Side-chain chemistry of a minibinder against RuvC

The site on the crossover junction endodeoxyribonuclease RuvC from the Terrabacteria group posed a problem of mixed chemistry. Its helices and loops set aliphatic and aromatic side chains beside charged ones, so a binder had to cover nonpolar surface while accommodating the polar groups around it. The starting design was a three-helix minibinder of 89 residues. All structures and binding changes here were computed by a predictive model, and none was measured.

Target sequence: MIVLGIDPGTAALGYGIVESRSGRLRMIDGGCFETKPDASLPTRLLAIHGLLDELIAMHKPDLVAVERQFFSRNAQTAFAVGQARGVVLLAAAQAEVPVREATPNEVKVAVTGYGGAAKDQVGRMVAVCLGLAEPPRRDDTADALAVAIWAANAERPGTERRSAVLDRAAVDPIERHGNGATNGDGGAGNGHGSSYERAVRDALARERTPGTRRRA

Starting binder: DLDFRELIRFFRKWIRRVDRALDRLLSGFSDESRRDLARELQSEFADSLIDAAQRLRRSGRLDEDALDDAFNRVFDAFAPRYFDLFRRR

The predicted pose of the binder on its target:
């Protein structure tokens, strides 16, 4: 089974082609397509349509996989993403290729085993799952491959909301610079451990002191 | 060699095991503190599991027995760091 994964956007669109054979996954291709910043929106959408036609003709995927958009996004950003998604869906329909859609949480769970995964954790697991030497350099490419992996698994995760708190508590990767790839006692792991130790101590101090506001 | 579904099943198993331990360790905390600590601790544990899986993939040893051994070692190293922090309680 061959899956074409798409991370839609009008300025940049990620794509990834994943082959699934007997429960093993490999990357056939992956990249990021950037539209010209000065091009009009109709011209950008036409370029995106042409890319989808080319990828479908070249790889003949059994399905196209895209991430489902959530309501909480900025209205202008959501509109631009929706326009690109509409073109992707149209191109797939014209080629008679079925489409599957995933929530962001479903993709994270499918690739990492939990919905709170950070962007860099998803990219690293994409590399592990596909046998890549390094994670994709572009987040757009990694996200496209991730949704392709989700679709290639054919499994329905059932969206167990094991903890909506933990899913919403997904760590912003502000301090994640890939340093978790170093295997030694490098500061990344120990630095996180030290940060966690301080956070725990601060929380315990708040719980012990009578004047602590525990209004949670 | 390891099936993709089996690989992700190992991640789910061990992350769920840590989630249960964190629920017990954090039961006396406010909801705000619990969310922040659970997020940070879960992410650190997941990083260590991913590191182990990456090493096994690079060495061509990503199989069920090797993964189980590696994840056991990650968990054994992870648990004492946090239990020591709570031991006074």
């Amino acid at each position: 089974m061959i899956v074409l994964g798409i991370d839609p956007g009008t300025a940049a669109l990620g794509y990834g082609i994943v082959e699934s054979r007997s429960g093993r996954l490999r990357m056939i291709d992956g990249g990021c397509f950037e539209t010209k910043p000065d091009a009009s929106l109709p011209t950008r959408l036409l370029a995106i349509h042409g890319l989808l036609d080319e990828l479908i003709a070249m790889h003949k995927p059994d399905l196209v996989a895209v991430e489902r958009q959530f309501f909480s996004r900025n209205a202008q950003t959501a509109f631009a993403v929706g326009q690109a998604r509409g073109v992707v869906l149209l191109a797939a329909a014209q080629a008679e290729v079925p489409v599957r859609e995933a929530t962001p949480n479903e993709v994270k769970v499918a690739v990492t085993g939990y919905g709170g995964a950070a962007k860099d954790q998803v990219g690293r697991m994409v590399a592990v799952c596909l046998g890549l030497a390094e994670p994709p350099r572009r987040d757009d490419t990694a996200d496209a491959l991730a949704v392709a992996i989700w679709a290639a698994n054919a499994e329905r995760p059932g969206t167990e909301r094991r903890s909506a708190v933990l899913d919403r508590a997904a760590v912003d990767p502000i301090e994640r610079h890939g340093n978790g790839a170093t295997n030694g006692d490098g500061g990344a792991g120990n630095g996180h451990g030290s940060s966690y130790e301080r956070a725990v101590r601060d929380a315990l101090a708040r719980e012990r002191t009578p004047g602590t506001r525990r209004r949670a | 060699d390891l099936d993709f579904r089996e690989l992700i099943r190992f991640f789910r198993k061990w992350i769920r095991r840590v989630d249960r331990a964190l629920d017990r360790l954090l039961s006396g905390f406010s909801d705000e503190s619990r969310r922040d600590l659970a997020r940070e601790l879960q992410s650190e544990f997941a990083d260590s599991l991913i590191d182990a899986a990456q090493r096994l993939r690079r060495s061509g040893r990503l199989d069920e027995d090797a993964l189980d051994d590696a994840f056991n070692r990650v968990f054994d190293a992870f648990a004492p760091r946090y239990f020591d922090l709570f031991r006074r309680r």

Each step mutated the template, meaning the best design up to that point. G23, R24, L25 and all residues numbered above 100 belong to the target, and the rest to the binder.

Once R12F was in the sequence, predicted affinity was lower. The helix 1 arginine had rested against target G113, and the phenylalanine did the same, but the binder shifted and S33 lost its hydrogen bond to target R206. The ring gained no new partner and may have suited that loop less than a flexible, polar side chain. The starting design remained the template.

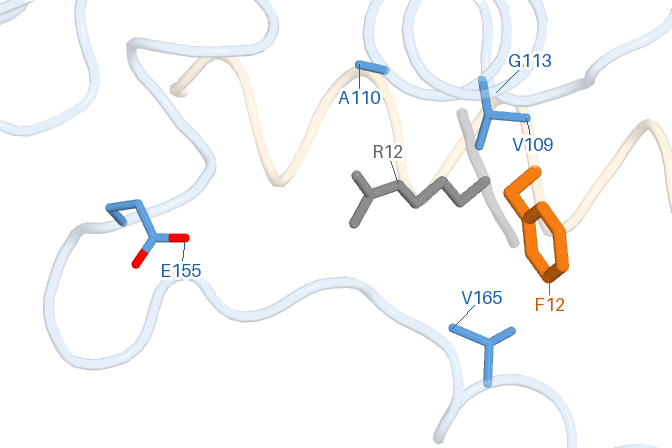
R12F near target V109, A110 and G113, with the old side chain in gray, the new one in orange and target residues in blue. Here and below, any dashes link polar atoms that lie close in one sampled model; a bond that most other predictions lack is treated as absent in the text.

With F11V, S33V and S43D, the binder's modelled hold on the target loosened sharply. In helix 1, F11 had lain against target M125, which the smaller valine only grazed. In helix 2, V33 could not keep the serine's hydrogen bond to target R206, while D43 retained a backbone bond to Q121 and added a bond to Y114. The losses plausibly outweighed that gain, though no mutation was tested separately.

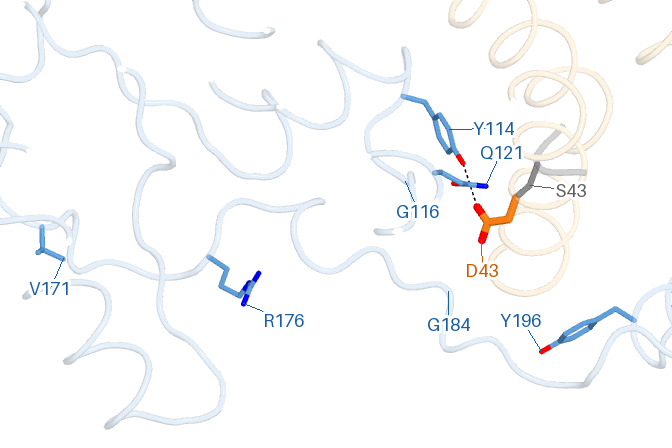
S43D with target Y114, Q121 and Y196.

F11P, L41F and R81N left the predicted hold far looser than the template's. F11 had met target M125, L41 had met Y196, and R81 had brushed S194. The variant could not be placed reliably, so its contacts were unknown. A proline inside helix 1 was a reasonable suspect, because it lacks the amide hydrogen that helical bonding needs.

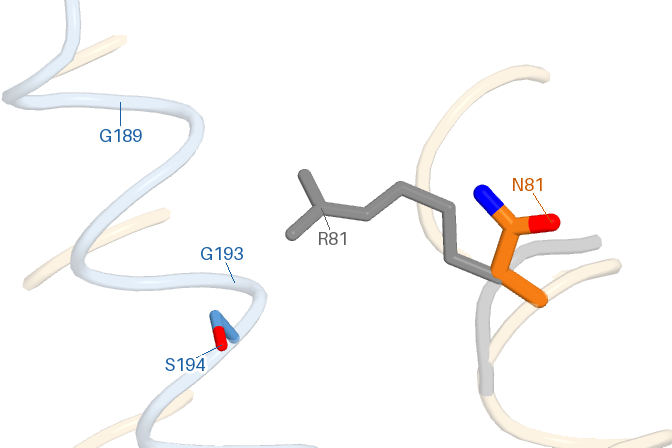
R81N, with the variant laid onto the template's pose near target G189, G193 and S194.

Relative to the template, Q42L made the computed interaction much weaker. The helix 2 glutamine had only skimmed target Y114, the leucine found no lasting partner, and the binder adopted a different pose. So faint a contact did not explain so large a drop.

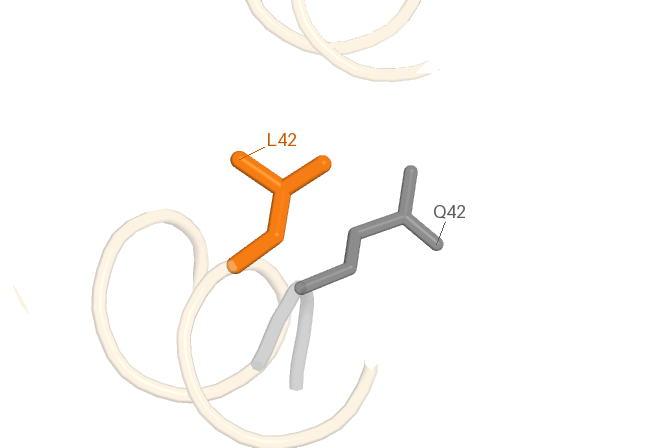
Q42L, with the old binder laid onto the new pose and no target residue near enough to draw.

In this binder, R81L was predicted to reduce binding greatly. The helix 3 leucine traded a glancing contact with target S194 for packing against Y196, and L37 reached target A203. As the binder shifted, however, L85 came away from target E197 and R89 from L204. The new nonpolar contact may have come at the expense of seating the end of helix 3.

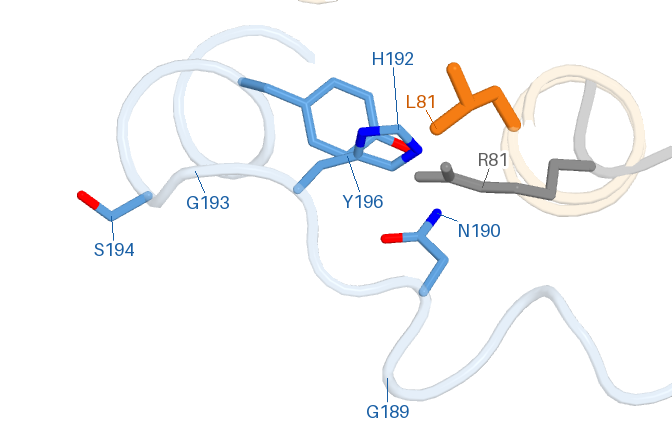
R81L with target H192, S194 and Y196.

Once R5S was in place, expected affinity was essentially unchanged, and the template stayed. The helix 1 arginine had lain against target N153 and hydrogen-bonded to its side chain and backbone. Serine still bonded to N153 in a shifted pose, suggesting that a small polar group sufficed.

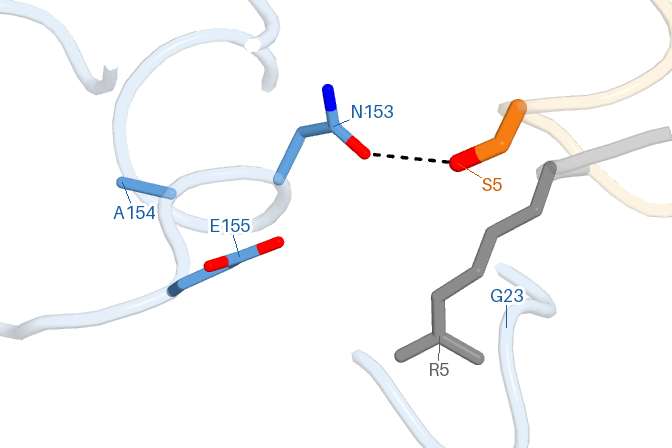
R5S with target G23, N153 and E155.

With F4L, E32D and I50D, the predicted hold loosened severely, and no dependable pose emerged. F4 had nestled among target L25, C129, I149 and N153, and I50 had lain across Q121, R124 and M125, whereas E32 had no regular partner. Shrinking one nonpolar anchor and charging another probably did the damage, in unknown shares.

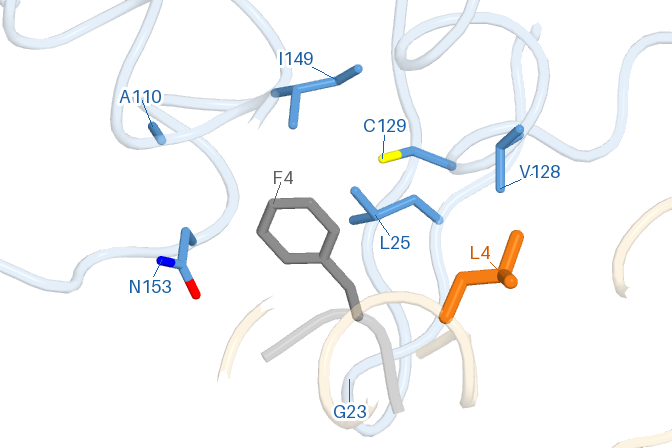
F4L, with the variant laid onto the template's pose among target L25, C129, I149 and N153.

R12H, S30Y and L37T left the modelled hold much looser than the template's. H12 stayed against target G113 and bonded to its backbone, but the binder sat differently overall. Loop position 30 lost its backbone bond to target E207, and position 37 in helix 2 lost A199 and V200. Threonine, shorter and more polar than leucine, may have been a poor match for that aliphatic patch.

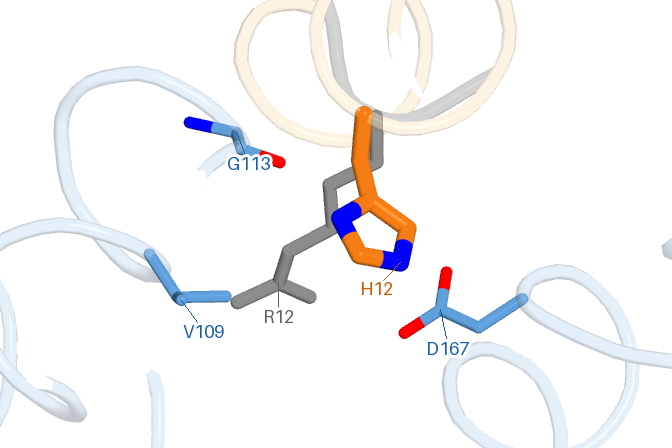
R12H near target V109, G113 and D167, with the old binder laid onto the new pose.

Relative to the template, A77D made the predicted interaction stronger, and this variant became the new template. Neither alanine nor aspartate at this helix 3 position touched the target consistently. The pose shifted, but direct contacts did not account for the gain.

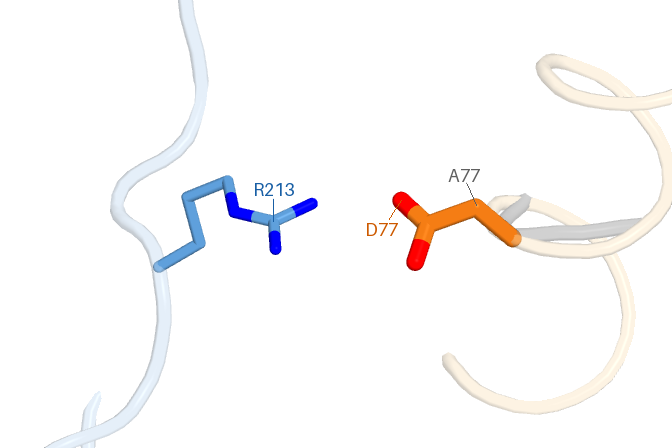
A77D near target R213, with the old binder laid onto the new pose.

In the binder now carrying D77, E32K, S43N and R34G cut predicted binding steeply. S43 had bonded to target Q121 through both backbone and side chain, whereas N43, in a different pose, merely brushed R168. Position 34 lost a faint contact with target I174, and position 32 remained unengaged. Glycine may also have destabilized helix 2.

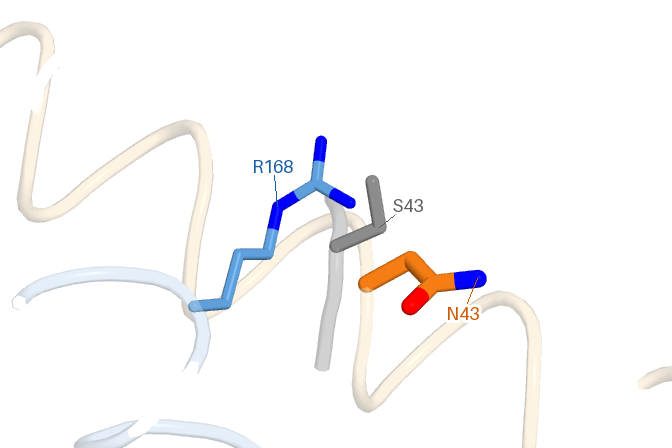
S43N near target R168, with the old binder laid onto the new pose.

Once I15H was in the sequence, computed affinity was about the same, and the mutation was not kept. Both side chains leaned on target Y114 from helix 1, so the tyrosine seemed to accept either an aliphatic neighbour or a polar ring. A shift brought R12 against target G113 and let S33 bond to E207, without a net benefit.

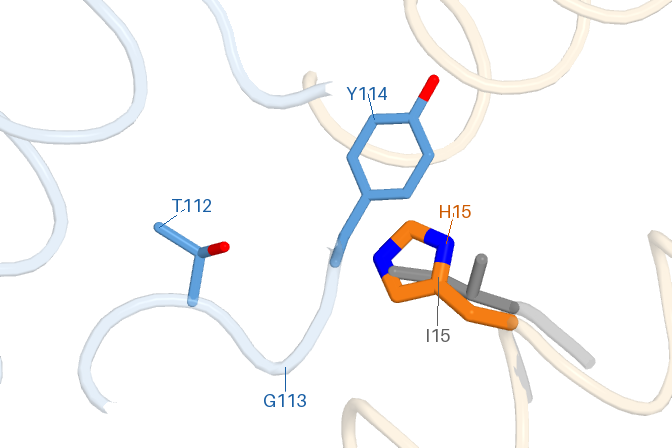
I15H near target T112, G113 and Y114, with the old binder laid onto the new pose.

With S33T, E40I and S48R, the predicted hold tightened, and all three joined D77 in the template. None of these helix 2 positions had a stable target contact in the preceding design. T33 now lay against target E207 and hydrogen-bonded to it, I40 covered A199, and R48 stayed free. In the shifted pose, S30 gained a side-chain bond to E207, D36 a salt bridge to R206, and S43 a backbone bond to Y196. Replacing a carboxylate with a hydrocarbon beside A199 plausibly helped seat the helix, but the credit belonged to the set.

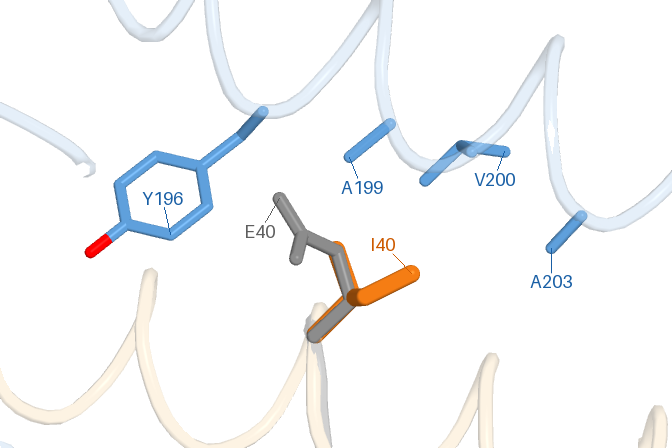
E40I near target Y196, A199, V200 and A203, with the old binder laid onto the new pose.

F29Q left the expected hold about as it was and was not carried forward. The loop phenylalanine had rested on target L204 and E207, while the glutamine met H192 and Y196 and bonded to the backbone of G193. F86 gained target V200, but S30 lost its bonds to E207 and S43 its backbone bond to Y196. The gains and losses apparently cancelled.

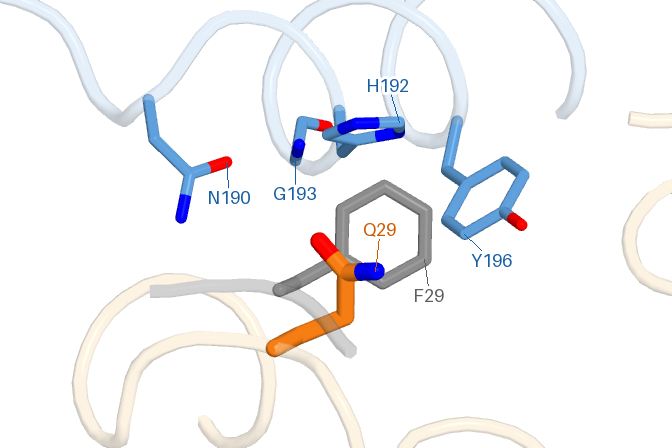
F29Q near target H192, G193 and Y196, with the old binder laid onto the new pose.

Relative to the template, D31L, R34K and L41D made the modelled interaction far weaker. Positions 31 and 34 had no lasting contacts before or after. L41 had grazed target V200, which the aspartate did not, and in the shifted pose I40 left A199 and S43 lost its bonds to Y196. A charge beside this nonpolar stretch was the likeliest cause, although it was not tested alone.

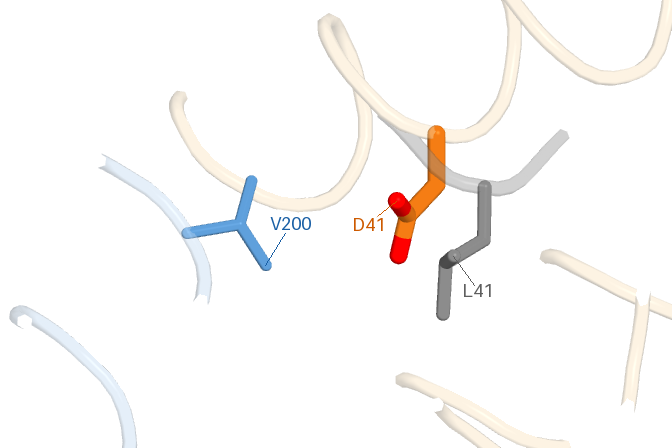
L41D with target V200.

In this binder, L7R, R12N and D31N were predicted to reduce binding heavily. L7 in helix 1 had lightly touched target M125, V128 and C129, and the arginine skimmed only C129. N12 bonded to the backbone of target G113, Y82 gained V200, and N31 made no regular contact. The contacts explained little, though a charge at the edge of a nonpolar patch may have been costly.

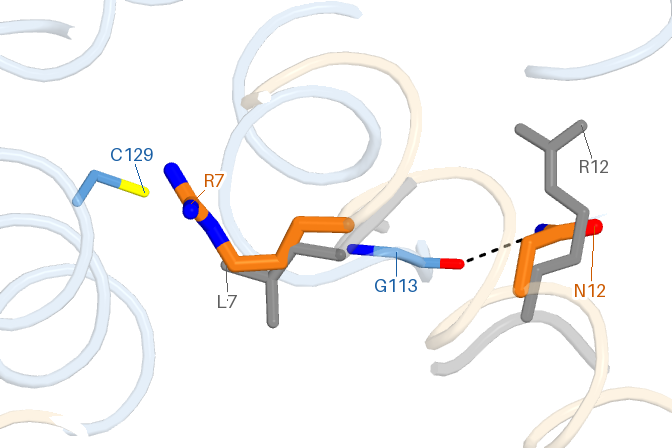
R12N and L7R near target G113 and C129, with the old binder laid onto the new pose.

Once R34G, A46P and A53S were in the sequence, predicted affinity was far lower. P46 still met target Y114, S53 pressed closer to V128, and G34, like the arginine, had no steady partner. I8 gained target T112, but S43 lost its side-chain bond to Q121 and its backbone bond to Y196. Glycine and proline together probably unsettled helix 2.

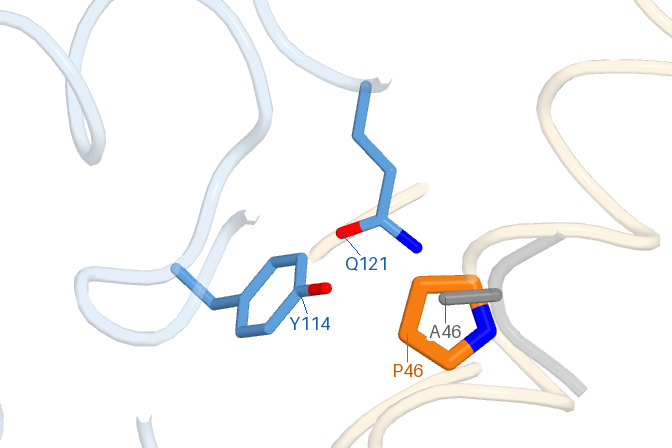
A46P near target Y114 and Q121, with the old binder laid onto the new pose.

The best design overall carried S33T, E40I, S48R and A77D. It was predicted to bind far better than the starting design, with a confidently modelled interface.

Final binder: DLDFRELIRFFRKWIRRVDRALDRLLSGFSDETRRDLARILQSEFADRLIDAAQRLRRSGRLDEDALDDAFNRVFDDFAPRYFDLFRRR

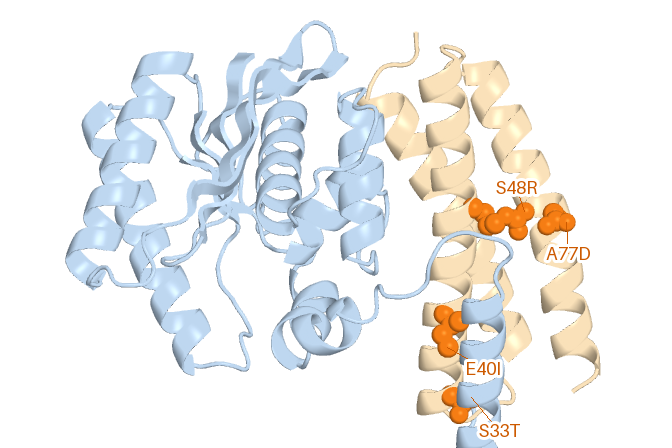
The final complex, with the target in pale blue, the binder in pale orange and the side chains changed from the start as orange spheres.

The predictions favored a binder whose first two helices carried the interface. In helix 1, that meant aromatic F4 among target L25, C129 and I149, aromatic F11 on M125, and aliphatic I8 on V111, with either isoleucine or histidine at position 15 beside Y114. In helix 2, aliphatic L37 and I40 covered target A199, V200 and A203, and I50 lay across Q121, R124 and M125. Polar partners surrounded these contacts: the small hydroxyl side chains of S30 and T33 for target E207 and of S43 for Q121 and Y196, and the carboxylates of D36 for R206 and of D47 and D51 for R124. Most of these preferences were inferred from modelled contacts and grouped mutations.

The predictions disfavored sets that shrank the nonpolar anchors, put charge at binder positions 7, 41 or 50, or introduced proline or glycine into a helix. Added hydrophobicity was no general remedy, since R12F, Q42L and R81L each lowered predicted binding on its own. At position 77, the predictions preferred aspartate to alanine even without a steady target contact.